# Shaping a minibinder against cysteine dioxygenase

The binder covers a patch of a cysteine dioxygenase from Pseudomonadota where a tyrosine-bearing loop lies beside a strand and the C-terminal tail, with lysines around the edges. It is a helical minibinder of 66 residues that initially meets this surface mainly through its second and third helices. Every structure and outcome here comes from computation rather than measurement.

Target sequence: MQNKLQTFVEAINETLAGNPSEEELLDQLKGPFGELIAKDDWLEERYAQPHPDYYQQYLMHLDPQERFSVVSFVWGPGQKTPVHNHTVWGMVGMLRGAEISTRYAAPQPGTEMQILGEDRLEPGMMDLVSPAIGDIHAVRNAFDDQPSISIHVYGANIGKVSRNVFDPTTGMRKDFVSGFSNAG

Starting binder: MSEAEKHFAKLERLIREGGKAEKLIPAYIARNAYRRAVREGDKEFAEKALKILERELAEFERRFMN

Each mutant makes one replacement in the baseline, the best binder so far, and is judged against it.

## 1. R55N

Binder R55, on helix 3, hydrogen-bonds to the backbone of target D175 and lies against the positively charged target K174.

R55N is a predicted gain for binding and joins the baseline. N55 makes no lasting target contact, while binder E22 now rests against target K80. Relief of repulsion between arginine and lysine probably outweighs the lost hydrogen bond.

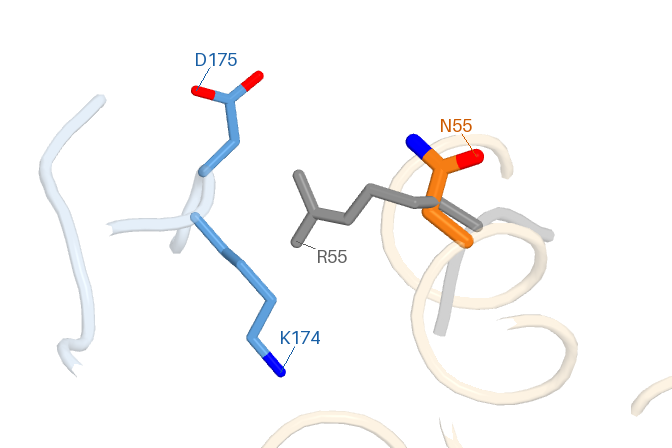
R55N is shown near target K174 and D175, with the old side chain gray, the new one orange and target residues blue. Throughout, dashed lines are the polar contacts of just the one model drawn; only those that persist from model to model count as bonds in the text.

## 2. F45I

Binder F45, on helix 3, rests against target K160 and V177.

If F45I is introduced, binding is expected to weaken sharply, so F45 stays. The mutant has no reliable modelled placement on the target. Isoleucine is hydrophobic, but its branched shape may fail to cover the surface that a flat ring spans.

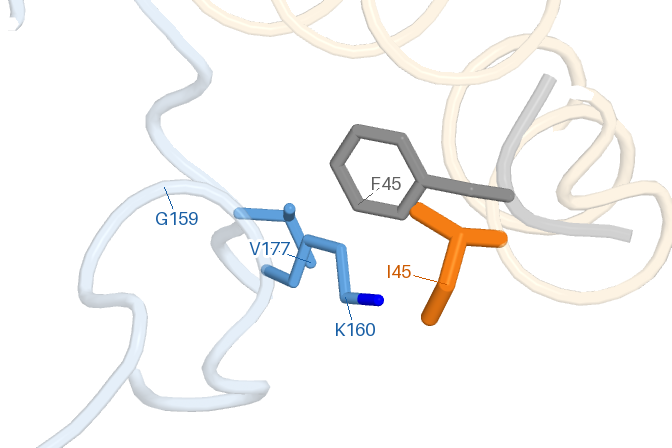
F45I is shown beside target G159, K160 and V177.

## 3. F45A

The binder is changed by F45A, which trades the ring touching target K160 and V177 for a methyl group.

What follows for predicted binding is severe impairment, and the baseline stands. No trustworthy bound arrangement emerges. Alanine probably leaves a gap over the valine and the hydrocarbon stem of the lysine.

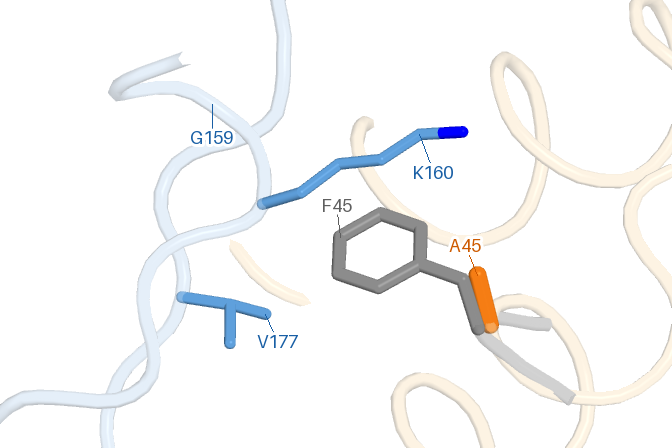
F45A is laid onto the earlier design's pose near target G159, K160 and V177.

## 4. Y28E

In the baseline, Y28 on helix 2 lies against target D53 and Y54 and hydrogen-bonds to the aspartate.

Predicted binding after Y28E is much weaker, so Y28 is kept. The new contacts are uncertain, but glutamate plausibly costs twice, removing aromatic packing and bringing a negative charge toward target D53.

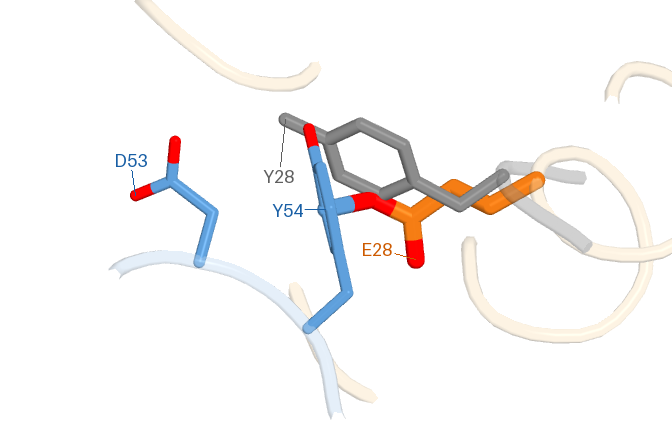
Y28E appears with target D53 and Y54.

## 5. R36K

Binder R36, on helix 2, leans on target F180 and hydrogen-bonds to the backbone of target N182.

The short version for R36K: binding is predicted to be worse, and arginine remains. The mutant cannot be placed with confidence. Since lysine preserves the charge, arginine's flat guanidinium group, suited to both packing and hydrogen bonding, may be what matters.

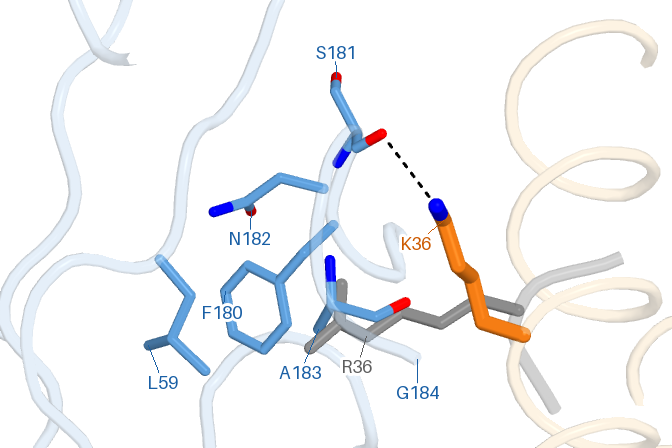
R36K is shown with target L59 and the stretch from F180 to G184.

## 6. F45M

This replacement puts a flexible methionine where binder F45 meets target K160 and V177.

Relative to the baseline, computed affinity following F45M decreases steeply, and the mutant is set aside. Its bound position is unresolved. Together with isoleucine and alanine, methionine suggests that the site needs the ring's size and shape as well as its hydrophobicity.

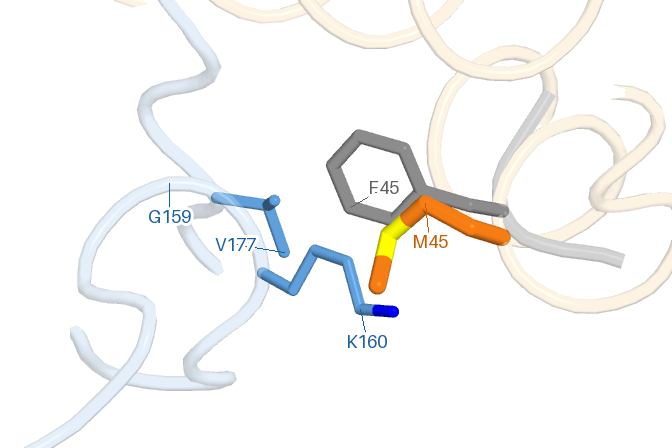
F45M appears beside target G159, K160 and V177.

## 7. I52K

Binder I52, on helix 3, sits against the target strand at D175, F176 and V177.

I52K is a large predicted loss for binding, so I52 stays. No dependable complex is modelled. Although lysine could in principle pair with the aspartate, putting a charge against otherwise nonpolar neighbours probably costs more.

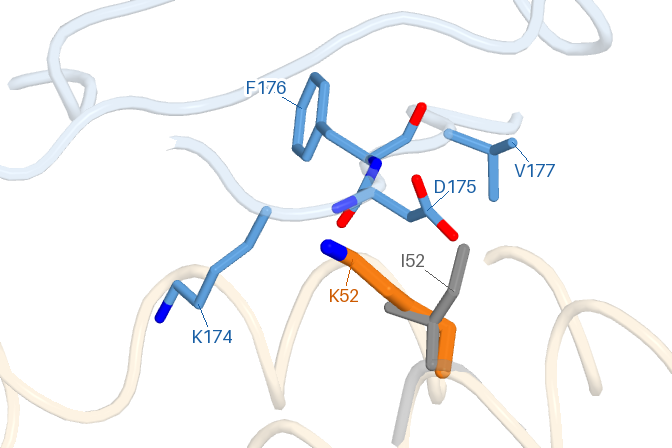
I52K is laid onto the earlier design's pose beside target K174, D175, F176 and V177.

## 8. I25E

Binder I25, on helix 2, contacts target Y55.

With I25E introduced, binding is predicted to weaken greatly, and the baseline is unchanged. The mutant's placement is too uncertain to read contacts from. A carboxylate prefers water and is probably a poor substitute for a hydrocarbon against tyrosine.

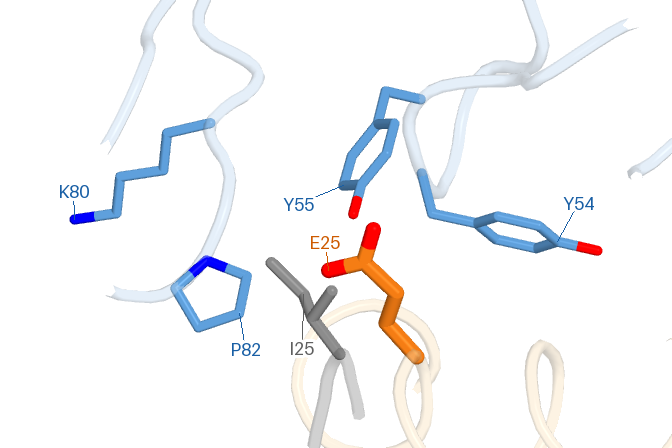
I25E is shown among target Y54, Y55, K80 and P82.

## 9. A33M

The binder is changed by A33M on helix 2, where alanine just grazes target V177, S178 and G179.

The computed consequence is heavily impaired binding, so A33 is retained. No convincing bound geometry appears. The alanine may face the target too closely to leave room for a longer side chain.

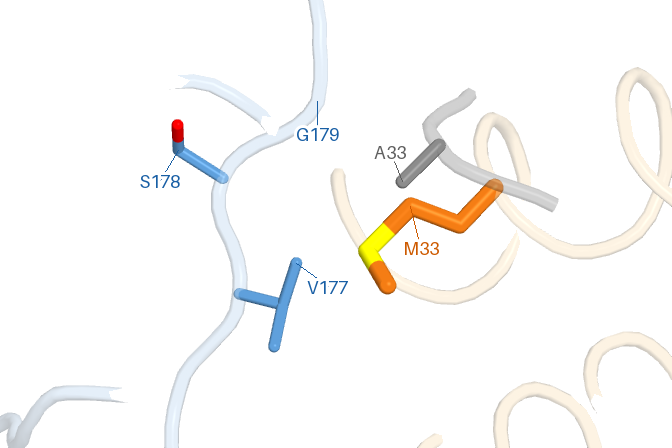
A33M appears with target V177, S178 and G179.

## 10. I29G

Binder I29, on helix 2, presses against target Y55, F176 and S178.

Modelled binding after I29G is much stronger, and the replacement is carried forward with R55N. G29 only brushes target V177, S178 and G179. Elsewhere, binder I15, A21 and I25 gain packing with target D53, Y54 and P82, respectively. Binder E40 loses its salt bridge to target K160, and binder I52 its packing with target F176.

Glycine usually destabilizes a helix, but removing bulk here may let the binder settle into a better overall fit.

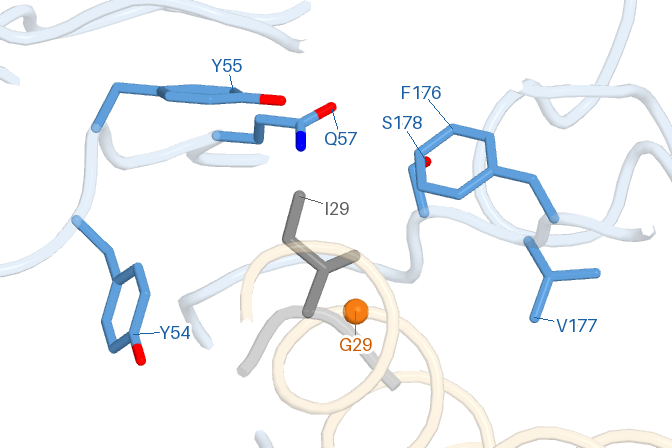
I29G is shown with target Y54, Y55, Q57, F176, V177 and S178.

## 11. A33Y

In the new baseline, binder A33 sits against target V177.

In short, the prediction for A33Y is far worse binding, and alanine stays. Y33 still contacts the valine, and binder I25, P26 and R36 pick up target F176, V165 and G184, respectively. However, binder A21 loses its packing and backbone hydrogen bond with target Y54, and binder Y28 its hydrogen bond to target Q56. As with methionine, extra bulk probably displaces the helix.

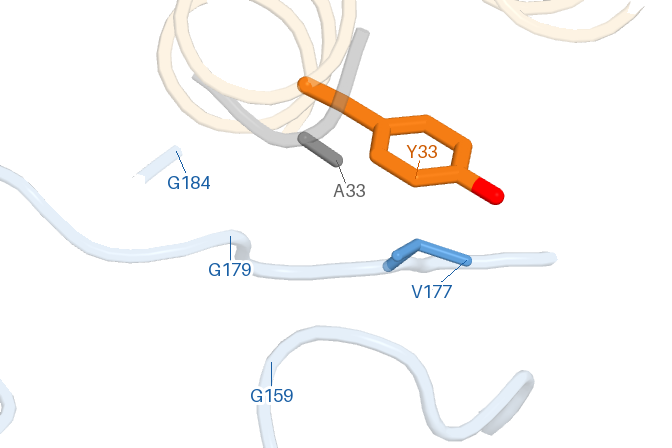
A33Y appears among target G159, V177, G179 and G184.

## 12. R35F

Binder R35, on helix 2, touches the target's last residue, G184.

Predicted affinity following R35F is roughly maintained, and the baseline keeps arginine. F35 makes only glancing contact with target A183, while binder N32 gains packing against target G179. Position 35 seems peripheral enough to accept very different chemistry.

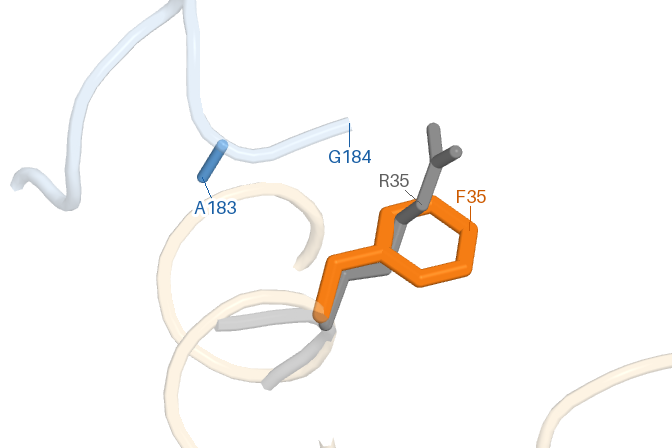
R35F is shown near target A183 and G184.

## 13. I52V

Binder I52 now rests on target D175 and V177, and valine shortens it by one carbon.

I52V is about binding-neutral in the prediction and is not adopted. V52 scarcely reaches target D175. Set beside the lysine mutant, this suggests that staying compact and nonpolar matters more here than keeping every contact.

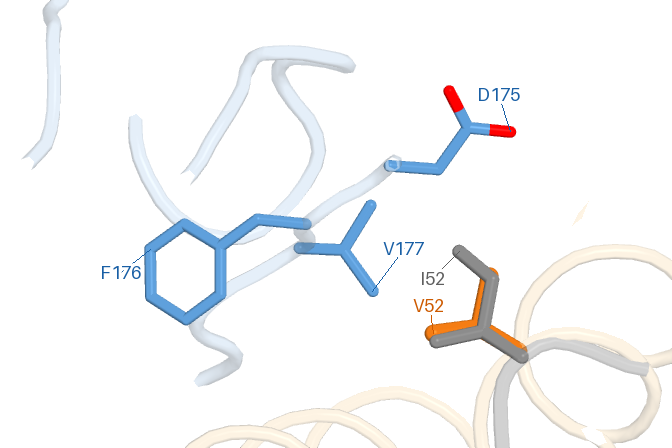
I52V appears beside target D175, F176 and V177.

## 14. I15A

Binder I15, on helix 1, lies against target D53 and Y54.

If I15A is introduced, binding is expected to improve, and this mutant becomes the baseline. A15 has no persistent target contact. Binder E12 now packs against and hydrogen-bonds to target Y54, although it also nears the like-charged target D53. Binder A21 gives up its packing and backbone hydrogen bond with that tyrosine. The smaller residue may let helix 1 shift, but these mixed changes do not clearly explain the gain.

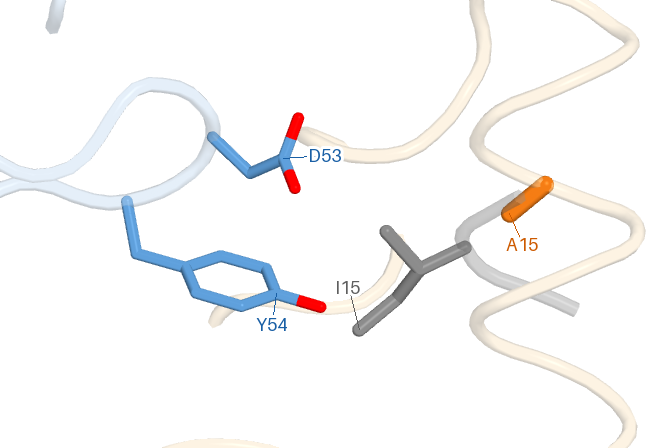
I15A is shown with target D53 and Y54.

## 15. K48L

The binder is changed by K48L on helix 3, where lysine hydrogen-bonds to target S162.

What follows is a major impairment of predicted binding, so K48 stays. The mutant has no well-defined position on the target. Leucine's side chain cannot hydrogen-bond, which probably leaves the serine without its partner.

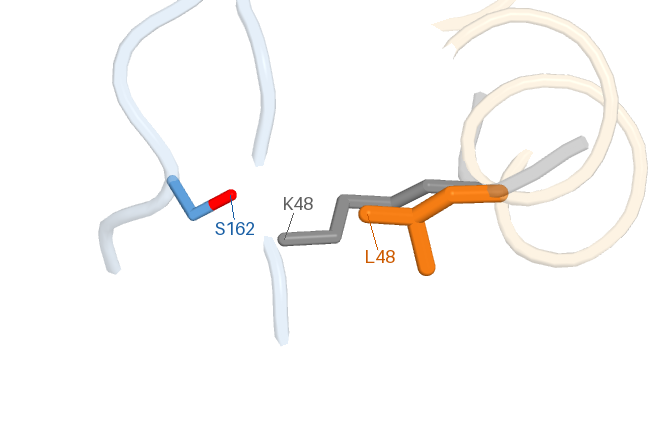
K48L is laid onto the earlier design's pose near target S162.

## The final binder and what the target wants

The best design combines R55N, I29G and I15A. It is predicted to bind far better than the starting binder, with a confidently modelled interface.

Final binder: MSEAEKHFAKLERLAREGGKAEKLIPAYGARNAYRRAVREGDKEFAEKALKILENELAEFERRFMN

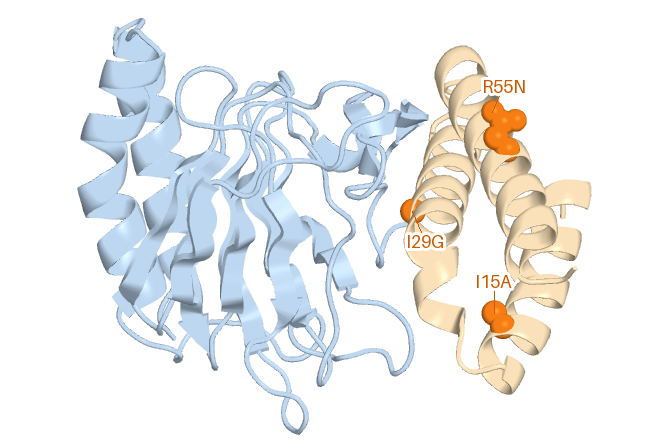
The final complex has the target in pale blue and the binder in pale orange, with side chains that differ from the start as orange spheres.

On helix 3, the predictions favor an aromatic ring at binder position 45 against target K160 and V177, a hydrogen-bond donor such as lysine at 48 for target S162, and a compact nonpolar residue at 52. Nearby, acidic binder D42 and E56 pair with target K160 and K174, although neither is tested by replacement.

On helix 2, they favor hydrophobic I25 against target Y55, aromatic Y28 against target Y54 with a hydrogen bond to target Q56, and arginine at 36 against target F180. Small side chains are preferred at binder positions 29 and 33, and at 15 on helix 1.

The predictions argue against adding bulk at those small positions, putting charge into the nonpolar contacts at binder positions 25 and 52, or placing an acid at 28 near target D53. They also favor neutral asparagine over positively charged arginine at binder position 55, beside target K174.